# Nanobody mutations at a strand of a Mycoplasmatota ATPase

The target was an ATPase from Mycoplasmatota, possibly a single domain of it: MKQTHLKIITPSGIFLETDTDLVTLRTTEGYKGCQHGQTPFVASLVADKLFVGSDKSADQKVFDIYNGIVYVELDNTTIFTDKITEVNTKFRYSDLKSTPKS

The starting binder was a nanobody of 124 residues: QVQLQESGGGLVQPGGSLRLSCAASGFTFSRYPMSWVRQAPGEGREWVSGITYDGGSTDYADSVKGRFTIARDNVKNTLYLLMDSLKSDDTAVYYCAKAKFFLYGGGGGEYYSWGQGTQVTVSS

Modelled complex:
């Protein structure tokens, strides 16, 4: 399984550093997946859940991210944010899609 | 194959200091976060400290914060733990661990591999 090297950076330094198959996050253009080998892009983030690892991953981690910018490269995904916190309950991206909107 | 060899443990009086080292080989040391984990007799393993692959961020368990310092030398492929103001509660086997991730404030993590450990004994 090919992976992207993820760094999430705050003013205090690196918050999270890991290799992962997928990062799922909410941009101003909607939800985006960040993975190895995709065409590079840069996007502004809006407040929402951020998922590290696909729903298939046993090691998926979920965070509340409040703002930021994501830089996606072929092998690297870098996120700069002022505020991010780990979610202490299990969430999956599919759980968000099954919720009647709002 | 991954090899992690800890050294520098020993017997020390309360208030004393020790410097642990971990020689790493068999993987690209500078591309992985690293951790120190300890295990006291009859207890589970307790995360002590972690460091990002370039050393730019560090984190510590509350029980050692202000007393222990983690460092790495990516030229020598060596991880360090500088221990000051040692207490009897610090008595444990200390393991060097190749971490799967670094998460600030997460209180530990998951690991690819571990060393054999080095014994630290703090006794009056």
């Amino acid at each position: 399984m090919k992976q992207t090297h993820l760094k999430i950076i705050t003013p205090s330094g690196i918050f999270l550093e890991t290799d992962t198959d997928l990062v799922t996050l909410r941009t101003t253009e909607g939800y985006k997946g960040c993975q190895h080998g995709q065409t590079p892009f840069v996007a502004s983030l809006v407040a929402d859940k951020l998922f590290v690892g696909s729903d298939k991953s046993a090691d998926q981690k979920v965070f509340d991210i409040y703002n930021g910018i994501v830089y996606v490269e072929l092998d690297n995904t870098t996120i700069f944010t002022d505020k991010i916190t780990e979610v202490n309950t299990k969430f999956r991206y599919s759980d968000l899609k099954s919720t009647p909107k709002s | 194959q991954v090899q992690l060899q800890e050294s520098g443990g020993g017997l020390v009086q309360p208030g004393g200091s020790l410097r642990l080292s971990c020689a790493a080989s068999g993987f690209t040391f500078s591309r992985y976060p690293m951790s120190w984990v300890r295990q006291a007799p009859g207890e589970g393993r307790e995360w002590v400290s972690g460091i990002t692959y370039d050393g730019g961020s560090t984190d510590y368990a509350d029980s050692v914060k202000g007393r222990f310092t983690i460092a790495r030398d990516n030229v020598k492929n060596t991880l360090y733990l500088l221990m000051d103001s040692l207490k009897s509660d610090d008595t444990a086997v200390y393991y060097c661990a190749k971490a799967k991730f670094f998460l600030y404030g997460g209180g530990g993590g998951e690991y690819y591999s571990w060393g054999q450990g080095t014994q630290v004994t703090v006794s009056s």

Numbering runs sequentially along each chain and follows no antibody scheme. All structures and outcomes described here were computed, and none was measured.

The site centred on the target's strand from Phe15 to Asp19 and the loop residue Ile14 just before it. Around this stretch lay target His5, Lys7, Asp59, Lys61, Phe63 and Glu86. The nanobody's CDR3 ran along the strand, with Phe102 and Tyr104 making backbone-to-backbone hydrogen bonds to target Glu17 and Phe15, respectively. CDR2 met target Ile14 and Glu17. Each mutant was made from, and compared with, the best design up to that point, called the current lead.

## Thr52Ile

Thr52, in the binder's CDR2, rested against target Ile14. Replacing it with isoleucine had a strongly negative predicted effect, and no reliable complex emerged. Both residues are beta-branched, so the added bulk or the missing hydroxyl was probably responsible.

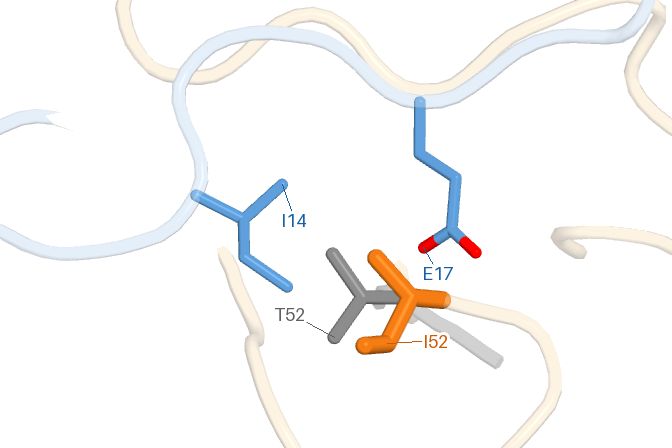
Thr52Ile is shown with the old side chain in gray, the new one in orange and target Ile14 and Glu17 in blue. Dashes in these pictures mark polar contacts in a single prediction; a bond that most other predictions lack is treated as absent in the text.

## Ser57Ile

Isoleucine next replaced Ser57 of CDR2, which touched target Ile14 and hydrogen-bonded to its backbone. The mutant ranked far lower than the current lead and could not be placed with confidence. Isoleucine has no hydroxyl to offer the backbone, and it may also have crowded the loop.

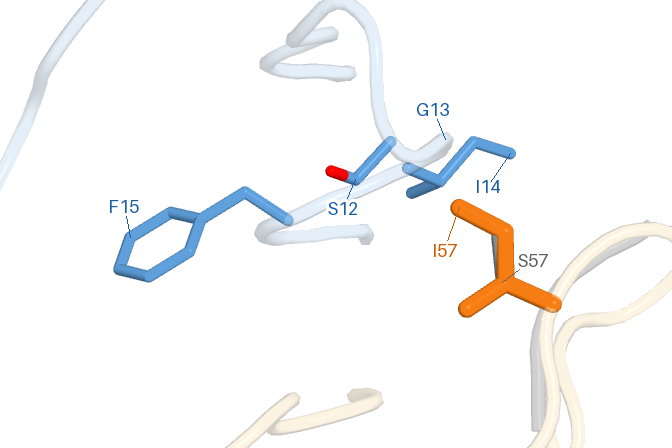
Ser57Ile is laid onto the earlier pose beside target Ser12, Gly13, Ile14 and Phe15.

## Phe102Trp

The binder's Phe102, which lay against target Ile14 while pairing its backbone with Glu17, was enlarged to tryptophan. Computed binding went down sharply, leaving the pose uncertain. A residue held by its backbone probably has little freedom to make room for a larger ring.

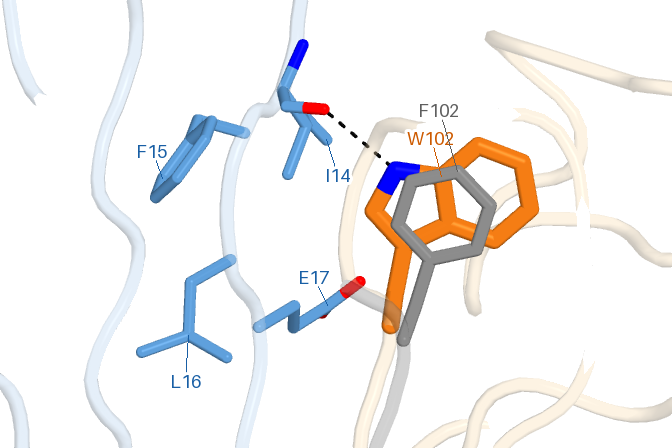
Phe102Trp appears with target residues Ile14 through Glu17.

## Tyr53Arg

Arginine replaced Tyr53 of CDR2, which leaned on target Glu17 and bonded to it through the binder's backbone. The predicted effect was strongly positive, and this mutant became the current lead.

Arg53 kept those contacts, added a salt bridge to Glu17, and both touched and hydrogen-bonded to target His5. The binder's Thr52 now reached Glu17 too. A flexible, positively charged side chain seemed to suit this polar patch much better than an aromatic ring.

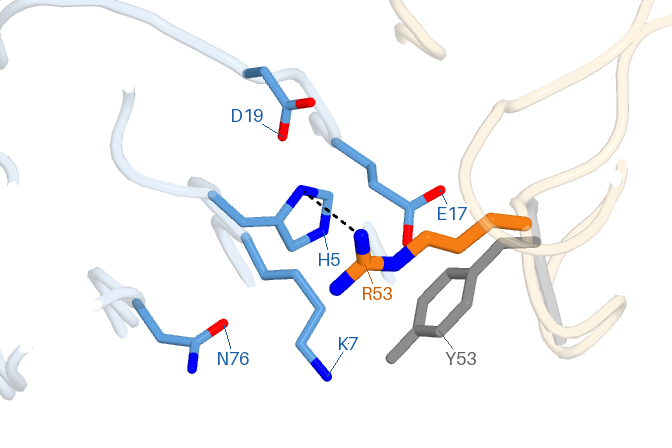
Tyr53Arg is shown among target His5, Lys7, Glu17, Asp19 and Asn76.

## Lys100Asn

In the current lead, Lys100 of CDR3 made a backbone hydrogen bond to target Thr18 and a salt bridge to Asp59. With asparagine there, the design ranked far lower and had no dependable pose. The backbone bond needs no particular side chain, so lost charge and reach were the likelier causes.

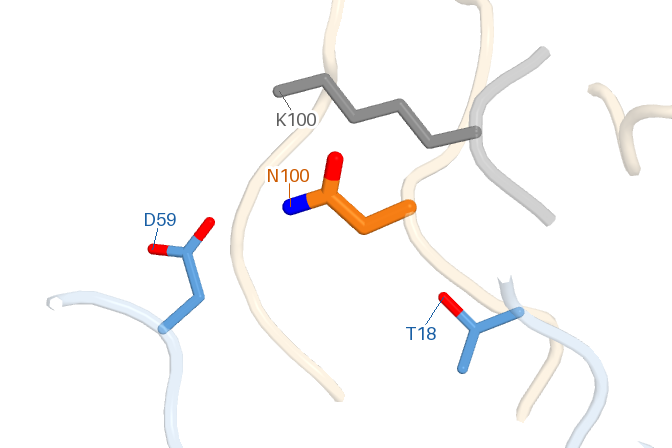
Lys100Asn is drawn with target Thr18 and Asp59.

## Arg53His

Histidine took the place of the binder's Arg53, which spanned target His5 and Glu17. Computed binding fell steeply, and the complex was poorly defined. Histidine is shorter and mostly uncharged, and its ring, like tyrosine's, may have been awkward to orient here.

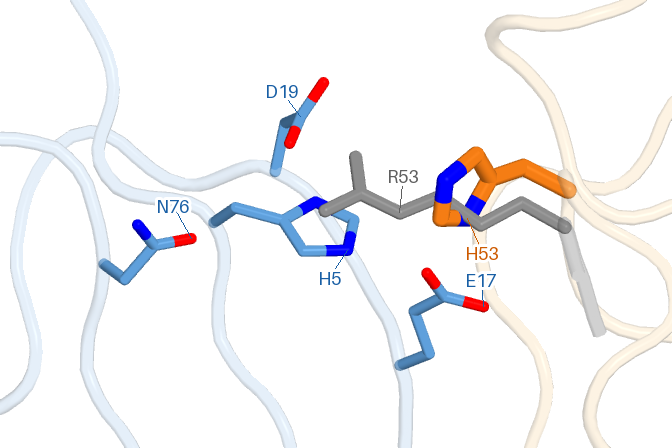
Arg53His appears beside target His5, Glu17, Asp19 and Asn76.

## Pro33Asn + Phe102Leu

This pair altered Pro33 of CDR1, which only grazed target Glu17, and Phe102, whose ring met target Ile14. The predicted effect was strongly negative, with no trustworthy pose. Either a looser CDR1 or the missing ring could have been responsible, and this mutant could not separate the two.

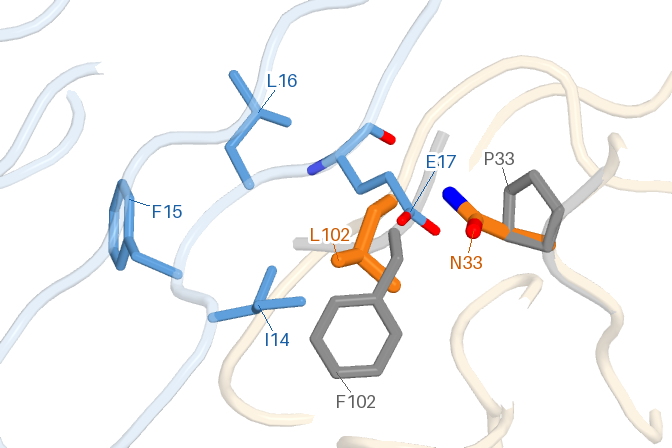
Pro33Asn + Phe102Leu is overlaid on the earlier pose, with target Ile14 through Glu17.

## Phe102Leu

Leucine was then placed at binder position 102 alone, removing the ring beside target Ile14. This mutant also ranked far lower and lacked a reliable pose, so the proline mutation was not needed for a large loss. Taken with tryptophan, the result suggested that the shape of phenylalanine mattered beyond its hydrophobicity.

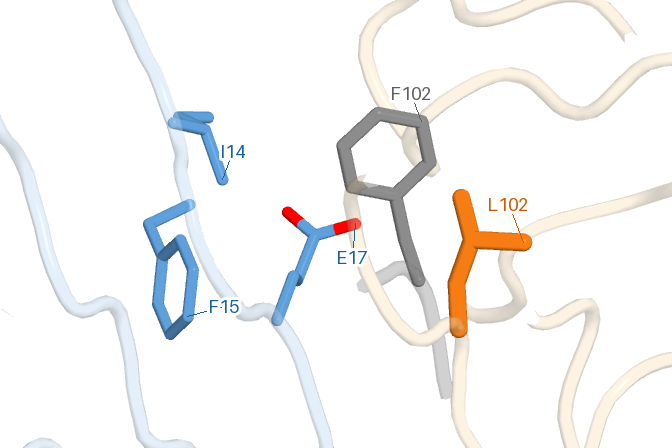
Phe102Leu is laid onto the earlier pose near target Ile14, Phe15 and Glu17.

## Phe101Tyr + Leu103Ile

Two CDR3 residues changed together: Phe101, which contacted target Leu16, Thr18 and Lys61, and Leu103, which nestled against target Phe15, Leu16 and Phe63. Computed binding went down.

Tyr101 gained a hydrogen bond to Lys61 but left Leu16, and Ile103 exchanged Phe63 for Lys61. The binder's Asp54 also came near the like charge of target Glu17. Poorer hydrophobic packing and this repulsion may have outweighed the new bond.

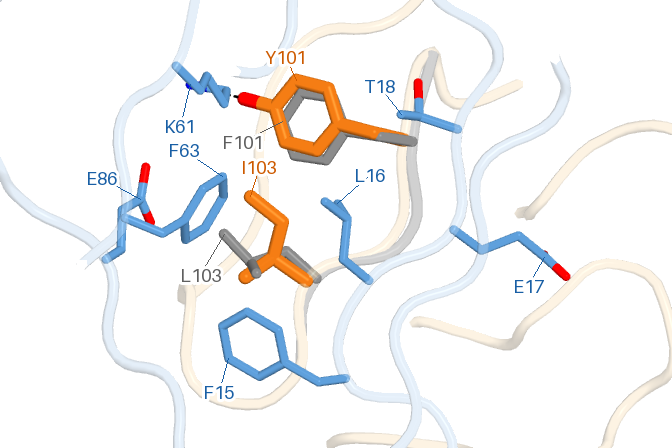
Phe101Tyr + Leu103Ile is shown with target residues including Phe15, Leu16, Thr18, Lys61 and Phe63.

## Lys100Gly + Phe101Leu

These mutations removed the binder's lysine that paired with target Asp59 and the ring that lay on target Leu16, Thr18 and Lys61. The mutant ranked far below the current lead, and its placement was uncertain. A lost salt bridge, a more flexible backbone and reduced packing could each have contributed.

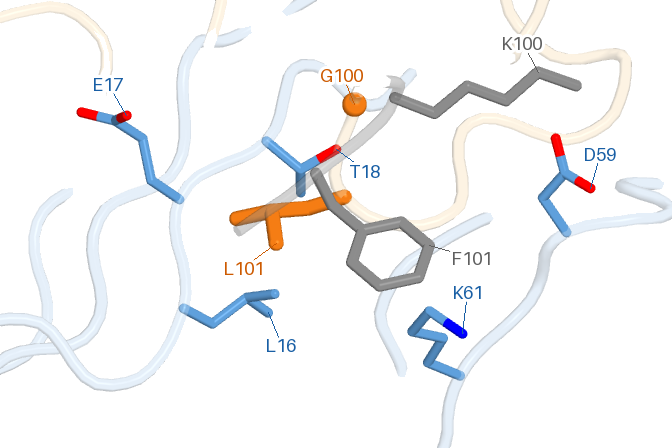
Lys100Gly + Phe101Leu is overlaid on the earlier pose beside target Leu16, Glu17, Thr18, Asp59 and Lys61.

## Thr52Lys

Lysine replaced the binder's Thr52, now in contact with target Ile14 and Glu17. The predicted effect was large and negative, and no convincing complex formed. Although Glu17 offered an opposite charge nearby, the position probably had too little room for a long side chain.

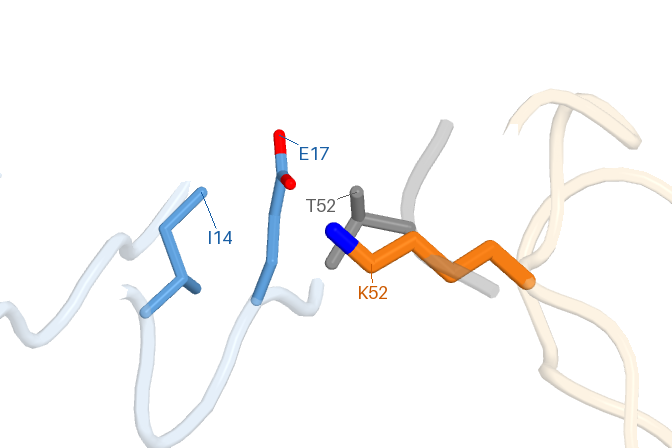
Thr52Lys is drawn with target Ile14 and Glu17.

## Leu103Val

The binder's Leu103, seated against target Phe15, Leu16 and Phe63, was shortened to valine. Computed binding dropped sharply. Val103 kept Phe15 and Leu16 but touched Lys61 in place of Phe63, while the binder's Phe101 traded target Leu16 for Asp59. Valine was probably too small to cover this hydrophobic patch.

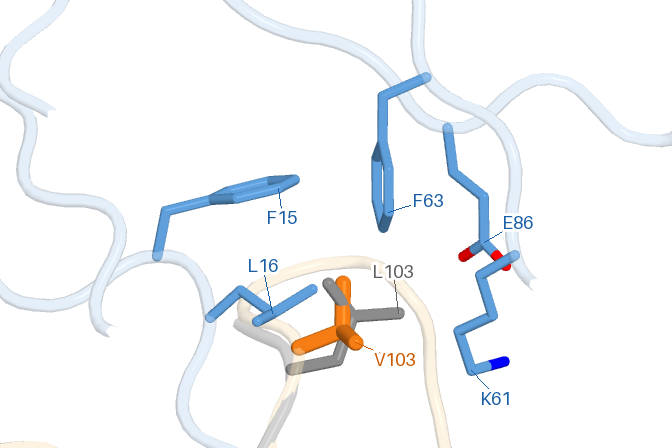
Leu103Val appears among target Phe15, Leu16, Lys61, Phe63 and Glu86.

## Leu103Ile

The same leucine, on the same hydrophobic patch, was changed to its isomer isoleucine. The ranking was essentially unchanged, and the current lead kept leucine.

Like valine, Ile103 met target Lys61 instead of Phe63, so side-chain volume seemed more important than that one contact. Binder Ser57 lost its hydrogen bond to target Ile14 and Phe102 its packing there, while binder Glu110 gained a possibly compensating salt bridge to Lys61. The earlier loss with Phe101Tyr + Leu103Ile therefore pointed to the tyrosine, alone or in combination.

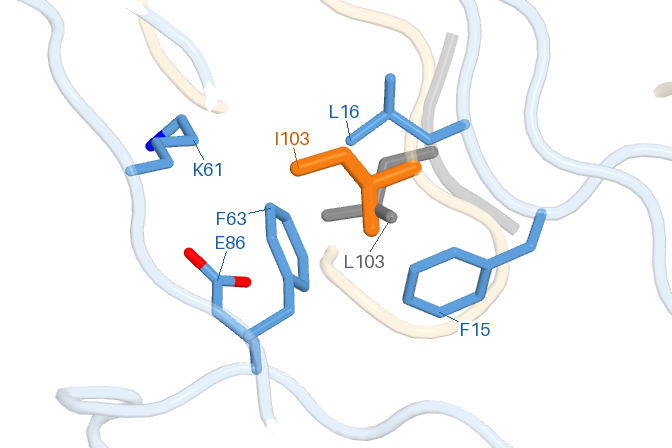
Leu103Ile is shown with target Phe15, Leu16, Lys61, Phe63 and Glu86.

## Tyr104Arg

Tyr104 of CDR3, which lay on target Phe15 and paired with its backbone, was changed to arginine. Computed binding went up, and the mutation was carried forward with Arg53.

In a shifted pose, Arg104 preserved both interactions with Phe15 and added a hydrogen bond to the backbone of target Ile14. Binder Ser57 lost its own bond to that backbone, and Phe101 came against target Asp59. Arginine probably suited the position because its long stem can pack while its tip donates hydrogen bonds.

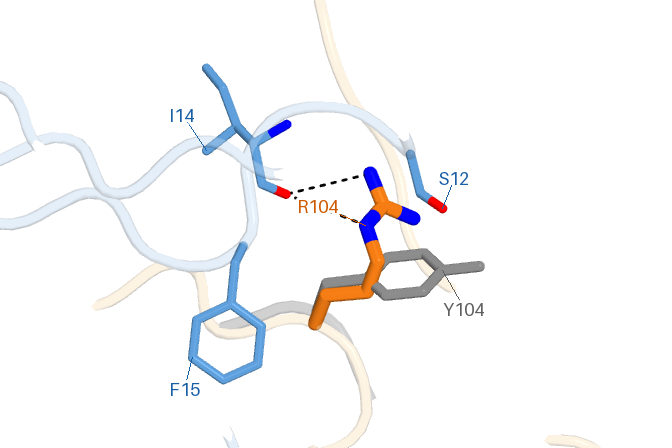
Tyr104Arg is drawn beside target Ser12, Ile14 and Phe15.

## Arg53Ser + Gly108Arg

Serine replaced the binder's Arg53, the partner of target His5 and Glu17, while arginine replaced Gly108 of CDR3, which had no lasting contact with the target. The mutant ranked higher and became the current lead.

The pose shifted again. Arg108 formed a salt bridge to target Glu86, and Ser53 held Glu17 through both its side chain and its backbone. Binder Ser57 regained its bond to target Ile14 and Phe102 reached target Phe15, although Thr52 and Phe101 lost some packing. The new salt bridge was a plausible source of the gain, but neither mutation was tested alone.

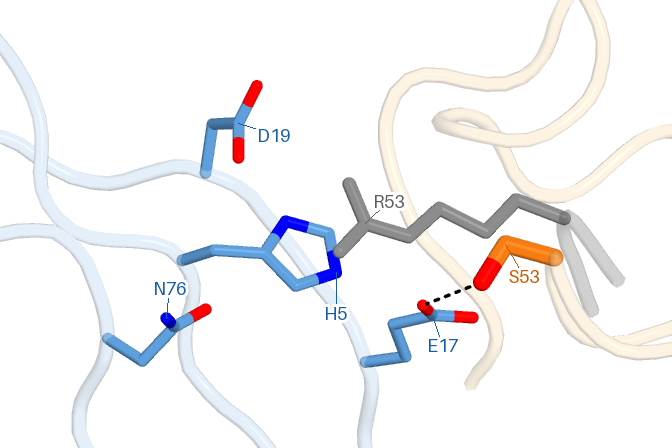
The Arg53Ser mutation is shown with target His5, Glu17, Asp19 and Asn76.

## Ser53Asp

The binder's Ser53, hydrogen-bonded to target Glu17, was changed to aspartate. The predicted effect was about neutral, and serine stayed. Asp53 kept the backbone bond and gained a hydrogen bond to target His5 and a salt bridge to Lys7. Its negative charge lay close to that of Glu17, which may have cancelled the benefit.

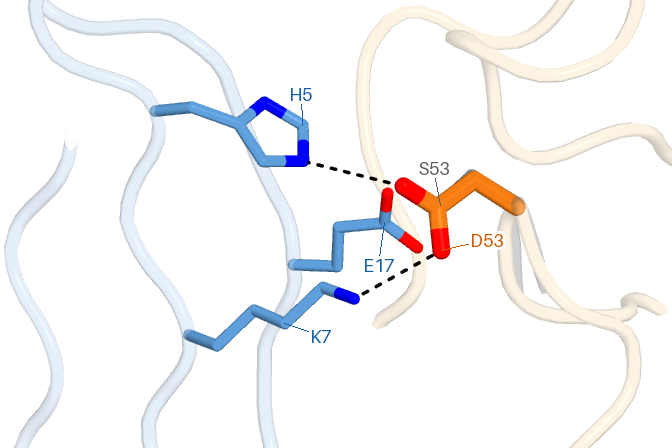
Ser53Asp appears with target His5, Lys7 and Glu17.

## Thr52Met + Leu103Lys

Methionine replaced binder Thr52, next to target Ile14, and lysine replaced Leu103, next to target Phe15, Leu16 and Phe63. Computed binding went down by a large margin.

Met52 spread along target Ile14 through Glu17, and Lys103 kept leucine's partners while forming a salt bridge to Glu86. Binder Arg31 gained hydrogen bonds to target His5 and Asn76. However, Arg108 lost its bridge to Glu86, and Phe102 no longer lay against Ile14 or Phe15. Those losses, together with a charge placed on a hydrophobic patch, may have outweighed the added contacts, though the share of each mutation was unknown.

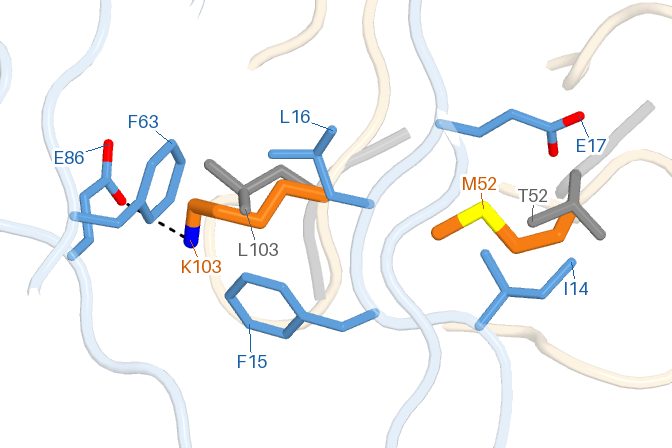
Thr52Met + Leu103Lys is shown with target Ile14 through Glu17, Phe63 and Glu86.

## Arg31Asn

Arg31 of CDR1, which only brushed target His5 in the current lead, was changed to asparagine. Computed binding stayed about level, and the mutation was not kept. Asn31 was equally marginal to the interface, which probably explained the tolerance.

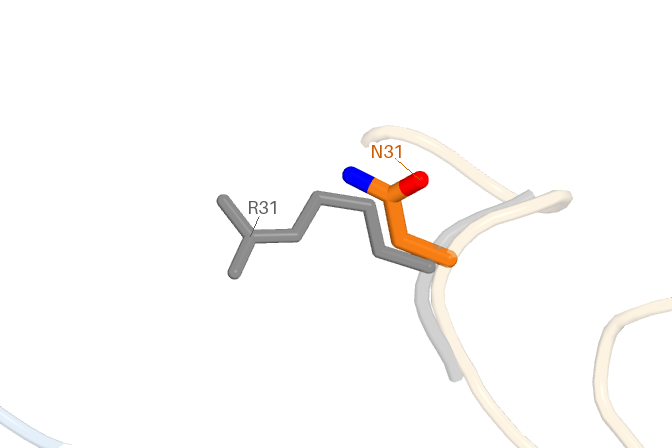
Arg31Asn is shown with no target residue near enough to be drawn.

## Phe102Ala

Alanine replaced the binder's Phe102, which by now rested on target Ile14 and Phe15 as well as pairing with Glu17. The mutant ranked far lower, with no well-defined pose. Alanine can make the same backbone bond, so the ring's packing was probably needed to hold this segment in place.

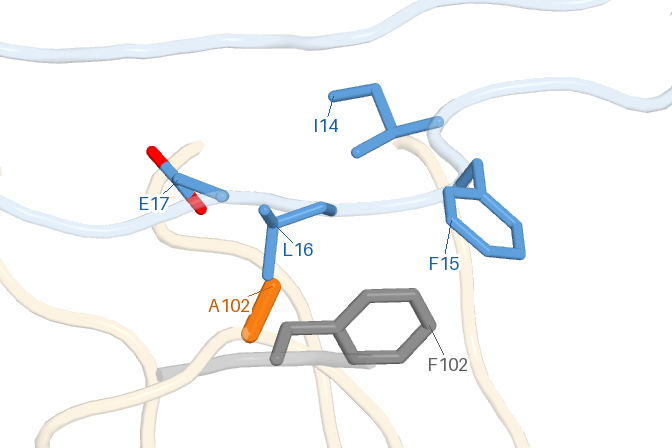
Phe102Ala is laid onto the earlier pose alongside target Ile14 through Glu17.

## The final design: Tyr53Ser + Tyr104Arg + Gly108Arg

The best design of the series carried these three mutations and ranked far higher than the starting nanobody, with a confidently predicted interface.

Its sequence was: QVQLQESGGGLVQPGGSLRLSCAASGFTFSRYPMSWVRQAPGEGREWVSGITSDGGSTDYADSVKGRFTIARDNVKNTLYLLMDSLKSDDTAVYYCAKAKFFLRGGGRGEYYSWGQGTQVTVSS

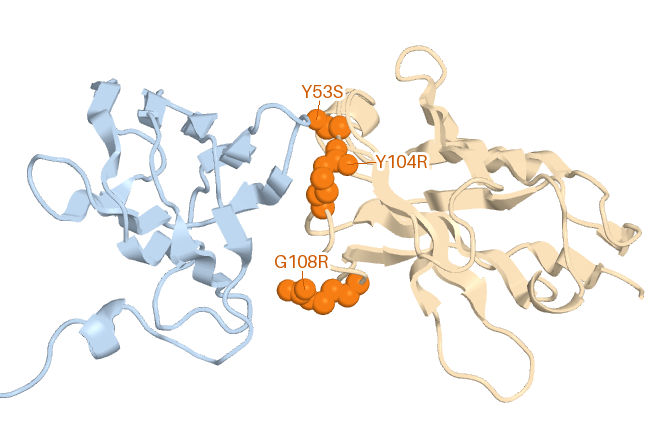
The whole final complex is shown with the target in pale blue, the binder in pale orange and the side chains of Tyr53Ser, Tyr104Arg and Gly108Arg as orange spheres.

## What this target wants from a binder

The predictions favored a CDR3 that paired its backbone with target Phe15 and Glu17 and covered the adjoining hydrophobic surface. Binder position 102 called for phenylalanine, since tryptophan, leucine and alanine all ranked far lower. Position 103 accepted leucine or isoleucine but not the smaller valine. Phenylalanine remained the preferred choice at 101, although alternatives were tested only in pairs. Beside target Ile14, the small hydroxyl-bearing Thr52 and Ser57 were favored over every larger replacement tried.

Around this core, the predictions favored polar partners: Lys100 for target Asp59, Arg104 for the backbone of target Ile14, and Arg108 for target Glu86, the last introduced only together with Ser53. Position 53, facing target Glu17, did best with non-aromatic polar residues: arginine in one background, and serine or aspartate alongside Arg108.

The changes to avoid, by these predictions, were added bulk at 52 or 57, a ring at 53, loss of the lysine at 100, replacement of Phe102 and probably a charge at 103. Extra contacts did not reliably raise computed binding when they came at the expense of the central packing.